# Designing an antibody against an ANR family transcriptional regulator

The target is an ANR family transcriptional regulator from Pasteurellaceae, possibly a single domain of it: MKNQAYYDYADQAAELEKKQQYRDAALHWQLASGKAKKEINCEYATERSKFCNRMTVRPFRGEE

The starting antibody Fv, numbered sequentially along each chain, is: VH: QVQLVQSGAEVKKPGASVKVSCRASGYNFAGYPLHWVRQAPGQGLEWMGWSLAYSGSTNYTQKFQGRVTLTTDTSINTAYMELSRLRPDDTAVYYCARLGLSPGHGLLIDPWGQGTLVTVSS VL: QSVLTQPPSASGSPGQSVTISCTGTSNDDFDDNYVSWYQHHPGKAPKLMIYENSKRPSGVPDRFSGSKSGNTASLTVSGLQAEDEADYYCNSLLKGLRLVFGGGTKLTVL

The two are predicted to dock like this:
């Protein structure tokens, strides 16, 4: 259970992102990145967190 | 219905440039890396690079460094691949493809655009 | 740099199973290499068949299965049908979100 911490945080982050709850999504993607064992997962989660943070400030038009 | 729709086929002479467009719909275009992949006749799939619109970041394979330029226009959810100093061996079908997440949060490259044939003939 | 090696061809009769291998040439940690498989019919875009070594996207029949052990990934196509005749590519997602493709395997249904 705890050995799946990355996927648990990533699941929560992705769901929050779908709901356009970008502040919380960015936080959960950041938490996921800290638990990633695979470098590629860490890179992806980091990019997702940065994008979600960007959406809280000046969202891109036409995004749903 | 996530879609990537590319511009039409092009015929170019050696030394020219080509700019292929890829218009995205059904997802948050600015947030996902968009990859470019080509296939020359009788050959396999060849990765060229990616762009990430929200940050302006790009990554190019060494082979195309200096000849390829990937740009985006988030106002129309469109990515562009420009390849300069064309040679006959640049004749290929060029694809855009999204790096995204699937349910269960697996990384995948999907969807793909329909492809754009670029013919370079002397 | 990174190279993924596939057999150039494979074949089987209708109803049989065929396995296509994909072997990395670098000594990368297998935890950093997700392998995907694409089916490519001429004139169409590549279609994702397997991602993250063994997961199937919605709409891909369960007769397509994937696995990875050590530095070798495998795609198995069971219950071969004429429509499975295509080129098959493995692909790996590397550091920097970079991609590398195998050379492709032409699958012939006899």

All structures and binding effects here are model predictions, and experiments might show otherwise.

## CDR-L3 and the surface around target F51

Is light-chain L97F an upgrade on the starting design? Yes, a large predicted upgrade. In CDR-L3, L97 rests against target I40. The phenylalanine keeps that contact and also reaches target E43 and Y44, so its broader ring probably covers helix surface that leucine leaves open. This mutant becomes the template, the best design so far and the base for further substitutions.

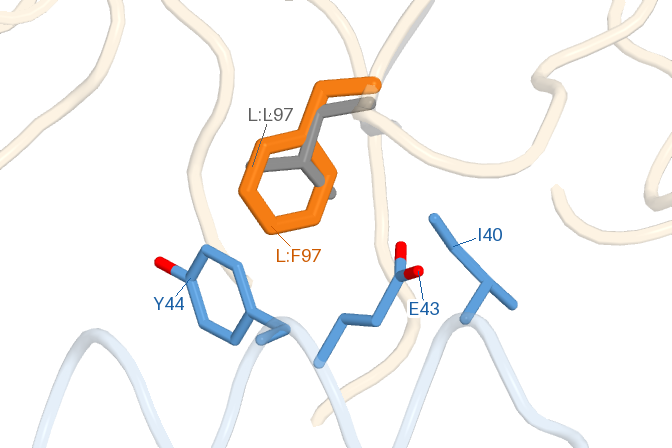
Light-chain L97F beside target I40, E43 and Y44, with the old side chain gray, the new one orange and target residues blue. Dashes in these pictures mark polar contacts in a single prediction; a bond that most other predictions lack is treated as absent in the text.

Would you call heavy-chain Y54D a gain or a loss for binding? Seemingly a large loss, as modelled. Y54 in CDR-H2 hydrogen-bonds to target E47 and lies against K50, F51, R54 and F60. Aspartate forms a salt bridge with target R54 and still meets F51 and F60, but loses E47 and K50. The charge pair apparently cannot replace a ring that both covers this surface and offers a hydroxyl. The template keeps Y54.

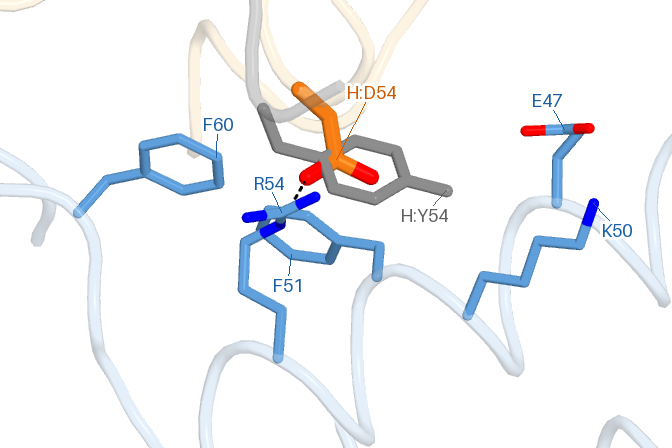
Heavy-chain Y54D with target E47, K50, F51, R54 and F60.

Is the heavy-chain N28I mutant a stronger binder than the template, or a weaker one? A stronger one, by prediction. N28 in CDR-H1 touches target F51, and isoleucine extends the contact to M55 and F60. These target side chains are all nonpolar and likely suit a hydrocarbon better than an amide. I28 joins the template.

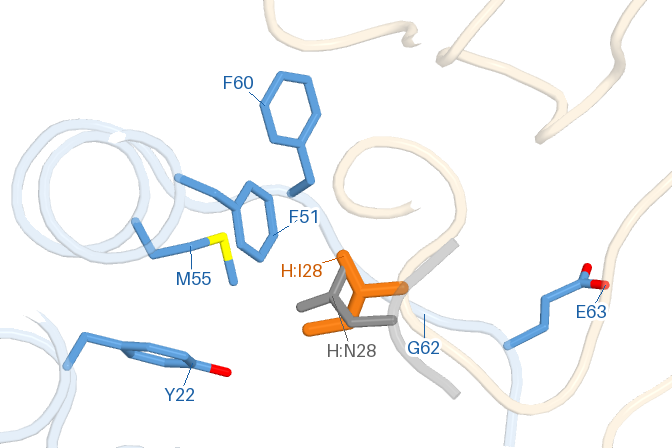
Heavy-chain N28I with target Y22, F51, M55 and F60.

## CDR-H3 and CDR-L1

True or false: heavy-chain L101F/H105N changes binding very little. False; predicted binding improves. In CDR-H3, L101 contacts target W29 and Y44, and phenylalanine adds Y7, A10 and A14. H105 hydrogen-bonds to target D11, whereas asparagine only grazes Y7.

Nearby, the backbone of heavy-chain G104 takes up bonding to target D11, heavy-chain P103 meets target A14, and light-chain E52 bonds to target Y7. The loop seems to settle differently, and neither substitution can be credited alone. Both are carried forward.

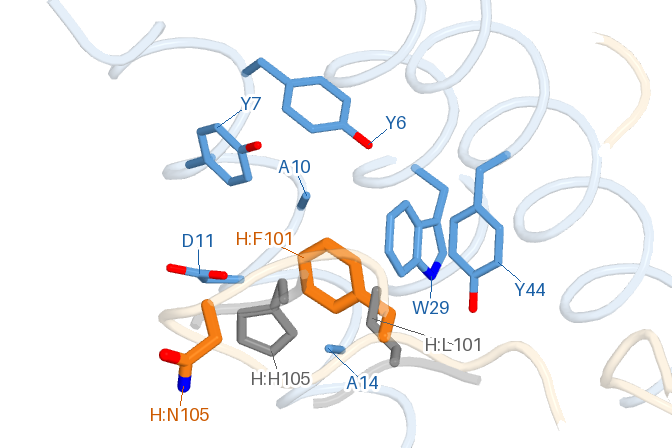
Heavy-chain L101F/H105N with target Y7, A10, D11, A14, W29 and Y44.

What does light-chain N33I do to binding? Nothing notable; computed binding holds steady. N33 in CDR-L1 has no lasting contact with the target, and isoleucine only brushes K38. Target K38 gains a backbone hydrogen bond with light-chain D31 but also comes near the like charge of light-chain K68. A hydrophobic group probably has little to bury here, and the template keeps N33.

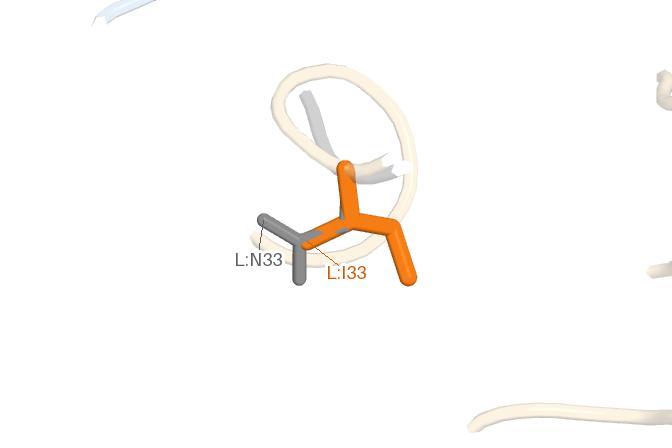
Light-chain N33I, with no target residue near enough to be drawn.

How does heavy-chain A30F/Y32S with light-chain D32Q/F97R look for binding? Very poor; predicted binding deteriorates sharply. In the template, heavy-chain A30 touches target F60 and heavy-chain Y32 lies against target R48. Light-chain D32 skims target K38, while light-chain F97 covers target I40, E43 and Y44.

The mutant cannot be placed reliably on the target, so its new contacts are unknown. Trading the useful F97 ring for a charge is a plausible cause, though the other substitutions may contribute. None is kept.

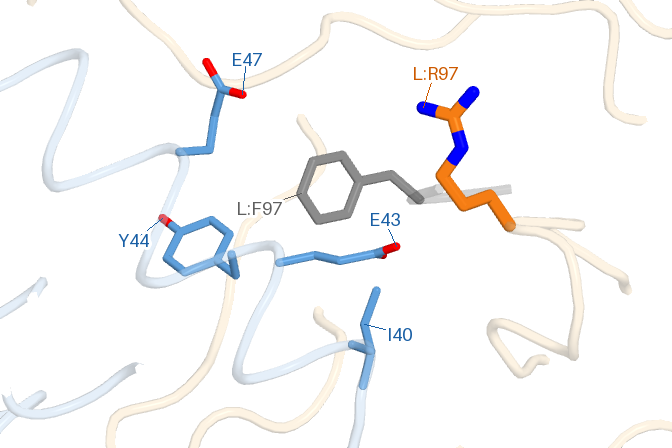
Light-chain F97R, laid onto the template's pose, with target I40, E43, Y44 and E47.

Is heavy-chain Y27N/F101L/L107I with light-chain Y34V an upgrade? No, a large predicted downgrade. Heavy-chain Y27 lies at the fringe, by target G62 and E63, while heavy-chain F101 and L107 both meet target Y44. Light-chain Y34 hydrogen-bonds to target Y7 and N41 and rests against K38 and I40.

Again the modelled pose is too uncertain to read. A valine side chain cannot make the tyrosine's hydrogen bonds, which makes Y34V a suspect without isolating it. The template stays.

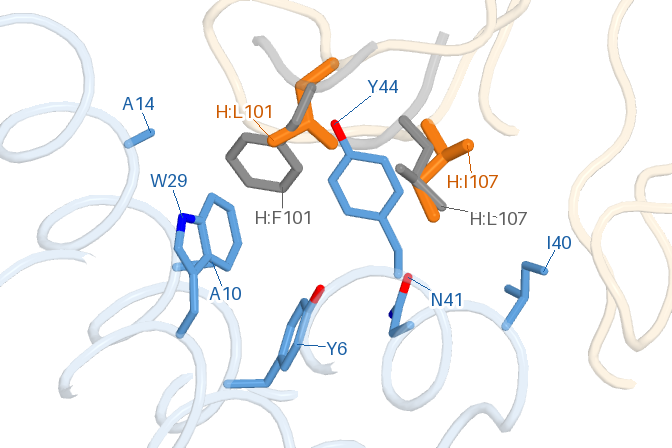
Heavy-chain F101L/L107I with target A10, A14, W29, I40, N41 and Y44.

## The loops around target Y44

Is heavy-chain P33F/G100S with light-chain P57A/L94A a gain or a loss, in your view? Seemingly a gain, in the prediction. Heavy-chain P33 in CDR-H1 makes no steady contact, but phenylalanine reaches target Y44 and E47. Before and after, heavy-chain position 100 only grazes target Y44, light-chain 94 only grazes target I40, and light-chain 57 stays clear.

Heavy-chain I28 loses its contact with target F51. The added ring is the most visible explanation for the gain, although it is not tested alone. All four substitutions enter the template.

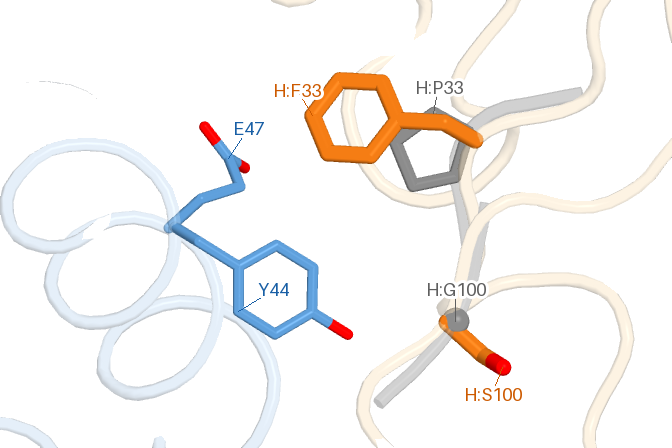
Heavy-chain P33F/G100S with target Y44 and E47.

Which better describes heavy-chain F101Y with light-chain D31L/E52N/G96R, a stronger binder or a weaker one? Neither; it is expected to bind equivalently. Heavy-chain Y101 keeps the ring contacts and bonds to target D11, but the backbone bond to target Y44 disappears.

In the light chain, N52 loses the hydrogen bond to target Y7, R96 retains the backbone bond to target E43, and position 31 still just brushes target K38. Small gains and losses may cancel. The template is unchanged.

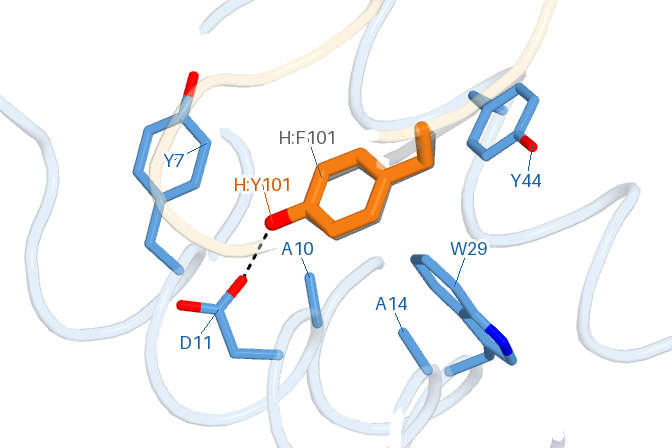
Heavy-chain F101Y with target Y7, A10, D11, A14, W29 and Y44.

True or false: heavy-chain F101P/G104D/L107P with light-chain Y34N makes little difference to binding. False; modelled binding deteriorates. In the heavy chain, P101 keeps only a faint touch on target Y44, D104 exchanges the backbone bond to target D11 for contact with Y7, and P107 still meets target Y44. Light-chain N34 retains target K38 but loses Y7, I40 and N41.

Lost aromatic surface and prolines that restrict CDR-H3 could both matter. New polar contacts elsewhere, including a salt bridge from light-chain K95 to target E39, do not appear to compensate. The mutant is set aside.

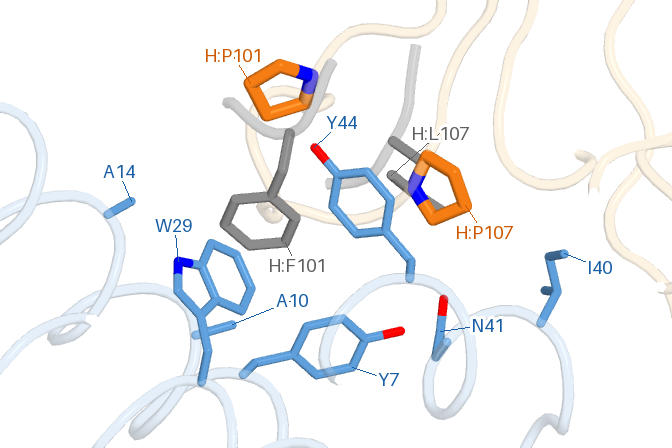
Heavy-chain F101P/L107P with target Y7, A10, A14, W29, I40, N41 and Y44.

What does heavy-chain I28V/F101L with light-chain Y34N/E52V do to binding? It is predicted to weaken it. Heavy-chain V28 loosens the contact with target M55, and heavy-chain L101 keeps only target W29 and Y44. Light-chain N34 bonds to target K38 instead of Y7 and N41, and light-chain V52 loses touch with the target. Target Y7 is thus left without its light-chain hydrogen bonds, a possible reason for the decline. The template stands.

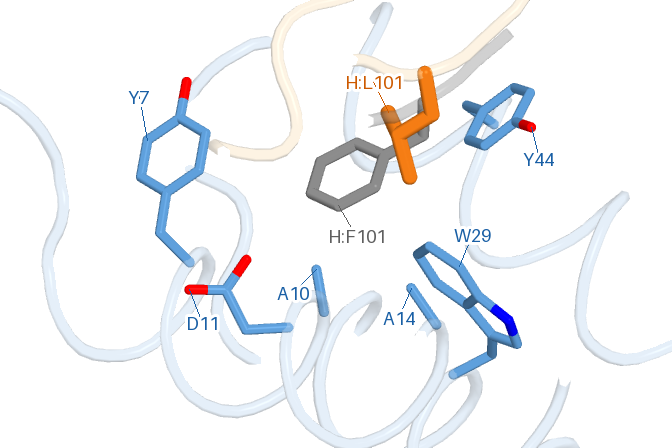
Heavy-chain F101L with target Y7, A10, D11, A14, W29 and Y44.

How does heavy-chain L107G look for binding? Poor; computed binding deteriorates. L107 in CDR-H3 leans on target Y44, and glycine has no side chain to do so. Heavy-chain Y32 also loses its bond to target R48, heavy-chain F33 leaves target Y44, and heavy-chain F101 leaves target Y7. The leucine probably supports its neighbors as well as touching the target, and it stays.

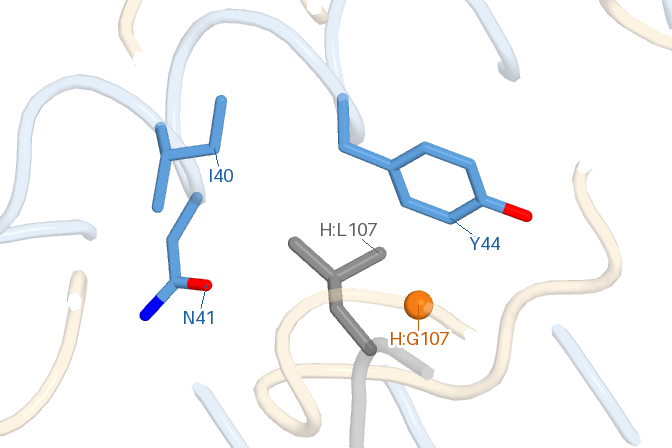
Heavy-chain L107G with target I40, N41 and Y44.

Is heavy-chain S100W an upgrade? No, more of a sidegrade in the model. Serine and tryptophan both make only glancing contact with target Y44, and heavy-chain P103 slips off target E15. Extra bulk at this CDR-H3 position seems to find no more target surface, so the template keeps S100.

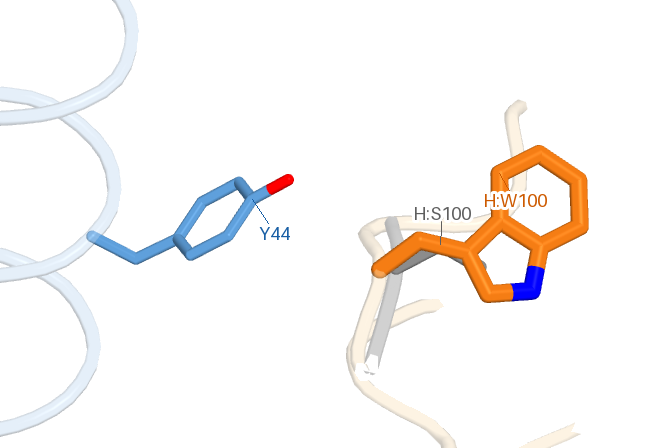
Heavy-chain S100W with target Y44.

## CDR-H1 and CDR-H3

Would you judge heavy-chain G31T/Y32K a gain or a loss? Seemingly a loss, as computed. T31 keeps the backbone bond to target R48 and adds contact with F51. Y32 both bonds to and lies against target R48, whereas lysine forms a salt bridge with target E17 and sits near R48's like charge.

Heavy-chain I28 also leaves target M55, and heavy-chain Y54 leaves target K50. The pair may shift CDR-H1, but their effects cannot be separated. Neither is kept.

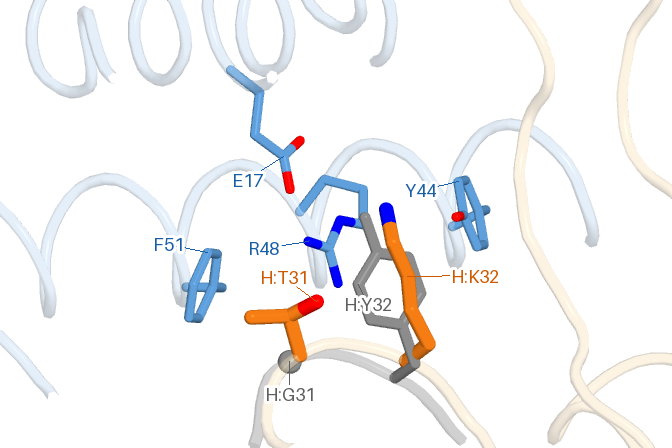
Heavy-chain G31T/Y32K with target E17, Y44, R48 and F51.

Is heavy-chain Y32W/S100Y/G104R with light-chain E52L a stronger or a weaker binder than the template? A weaker one, by prediction. In the heavy chain, W32 stays against target R48 without the hydrogen bond, Y100 makes no steady contact, and R104 keeps the backbone bond to target D11 while adding one to K2.

Light-chain L52 cannot bond to target Y7, and light-chain Y34 loses its bond there too. This thinning of hydrogen bonds may explain the result, with no single substitution clearly responsible. The template is retained.

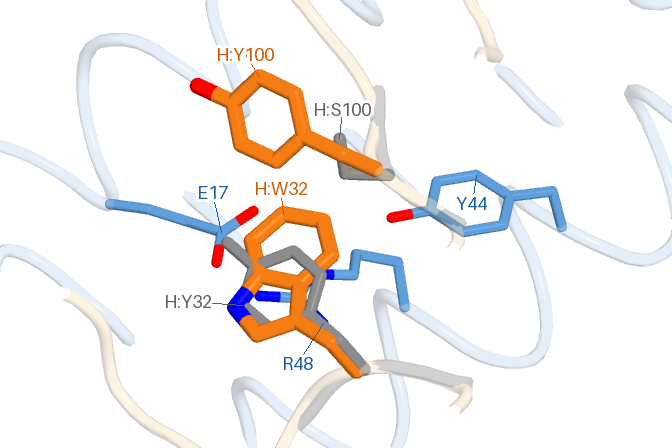
Heavy-chain Y32W/S100Y with target E17, Y44 and R48.

True or false: heavy-chain I28V alone changes predicted binding very little. True. Isoleucine sits against target M55, while the shorter valine lightly touches Y22, F51, M55 and the tail from F60 to E63. Either branched hydrocarbon seems adequate here, and I28 remains.

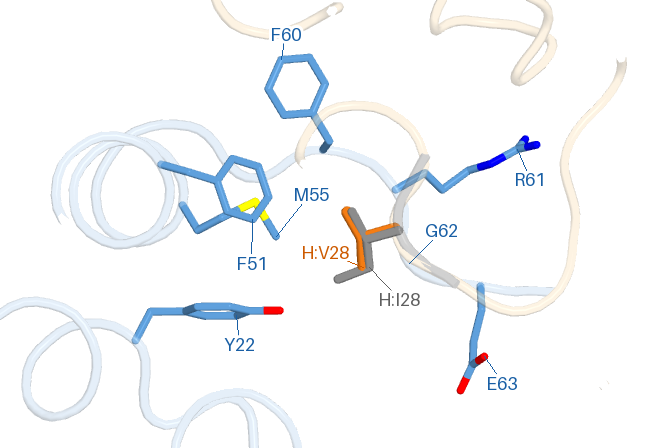
Heavy-chain I28V with target Y22, F51, M55, F60 and the tail through E63.

What does heavy-chain F101L do on its own? Nothing notable; binding is expected to hold steady. Leucine keeps target W29 and Y44 but gives up Y7, A10 and A14. Meanwhile, heavy-chain N105 meets target A10 and bonds to D11, and heavy-chain L107 reaches target I40, perhaps making up the difference.

The ring therefore looks dispensable in this template, though F101 stays. With heavy-chain I28V also neutral alone, the earlier loss when both accompanied light-chain Y34N/E52V more likely comes from the light-chain pair.

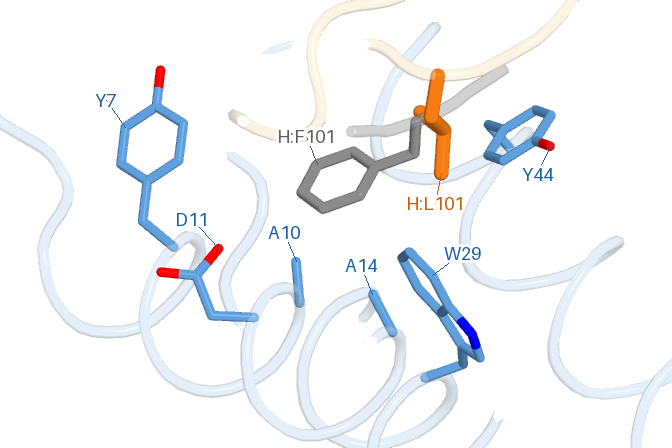
Heavy-chain F101L with target Y7, A10, D11, A14, W29 and Y44.

How does heavy-chain Y32R look for binding? Unremarkable, with predicted binding unchanged. Arginine still lies against target R48 despite their like charges, and it hydrogen-bonds to target Y44 instead. Its flat guanidinium group may stand in for the ring, which suggests that positive charge alone does not explain the heavy-chain G31T/Y32K loss. The template keeps Y32.

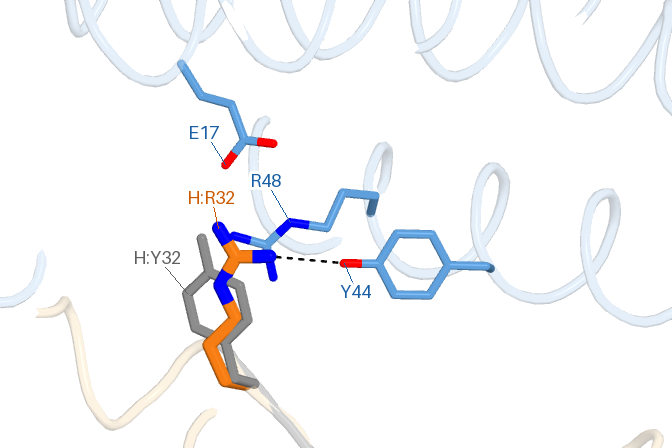
Heavy-chain Y32R with target E17, Y44 and R48.

## The whole interface

The best design carries heavy-chain N28I/P33F/G100S/L101F/H105N and light-chain P57A/L94A/L97F. It is predicted to bind far better than the starting antibody, with a confidently modelled interface.

Its sequence is: VH: QVQLVQSGAEVKKPGASVKVSCRASGYIFAGYFLHWVRQAPGQGLEWMGWSLAYSGSTNYTQKFQGRVTLTTDTSINTAYMELSRLRPDDTAVYYCARLSFSPGNGLLIDPWGQGTLVTVSS VL: QSVLTQPPSASGSPGQSVTISCTGTSNDDFDDNYVSWYQHHPGKAPKLMIYENSKRASGVPDRFSGSKSGNTASLTVSGLQAEDEADYYCNSLAKGFRLVFGGGTKLTVL

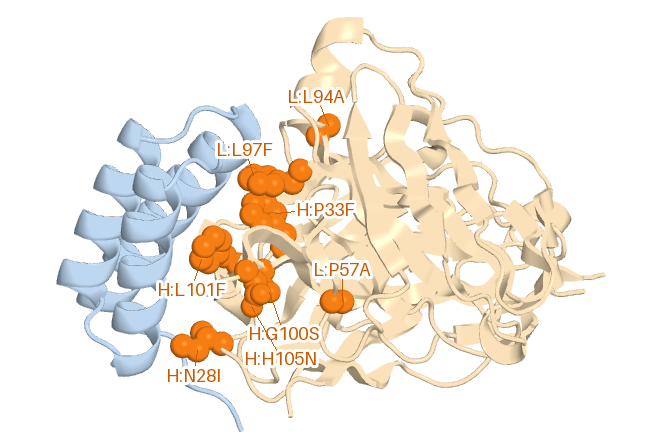
The final complex, with the target pale blue, the antibody pale orange and side chains that differ from the start shown as orange spheres.

The predictions favor nonpolar coverage of the target helix around I40 and Y44. That means phenylalanine at light-chain 97, leucine at heavy-chain 107 and probably phenylalanine at heavy-chain 33. Heavy-chain 101 accepts either leucine or an aromatic ring against target W29 and Y44. Toward target F51, M55 and F60, they favor isoleucine or valine at heavy-chain 28 and tyrosine at heavy-chain 54, which also bonds to target E47.

Polar contacts appear to complete the fit. Light-chain Y34 bonds to target Y7 and N41, and every mutant replacing it fares worse, although always alongside other substitutions. Heavy-chain 32 takes tyrosine or arginine against target R48, and the backbones of heavy-chain G31, heavy-chain G104 and light-chain G96 bond to target R48, D11 and E43, respectively.

The predictions argue against trading the heavy-chain Y54 ring for a salt bridge, stripping the side chain from heavy-chain 107 and, less certainly, placing a charge at light-chain 97 or prolines in CDR-H3. They give no reward for hydrophobic bulk at heavy-chain 100 or light-chain 33, where it scarcely reaches the target.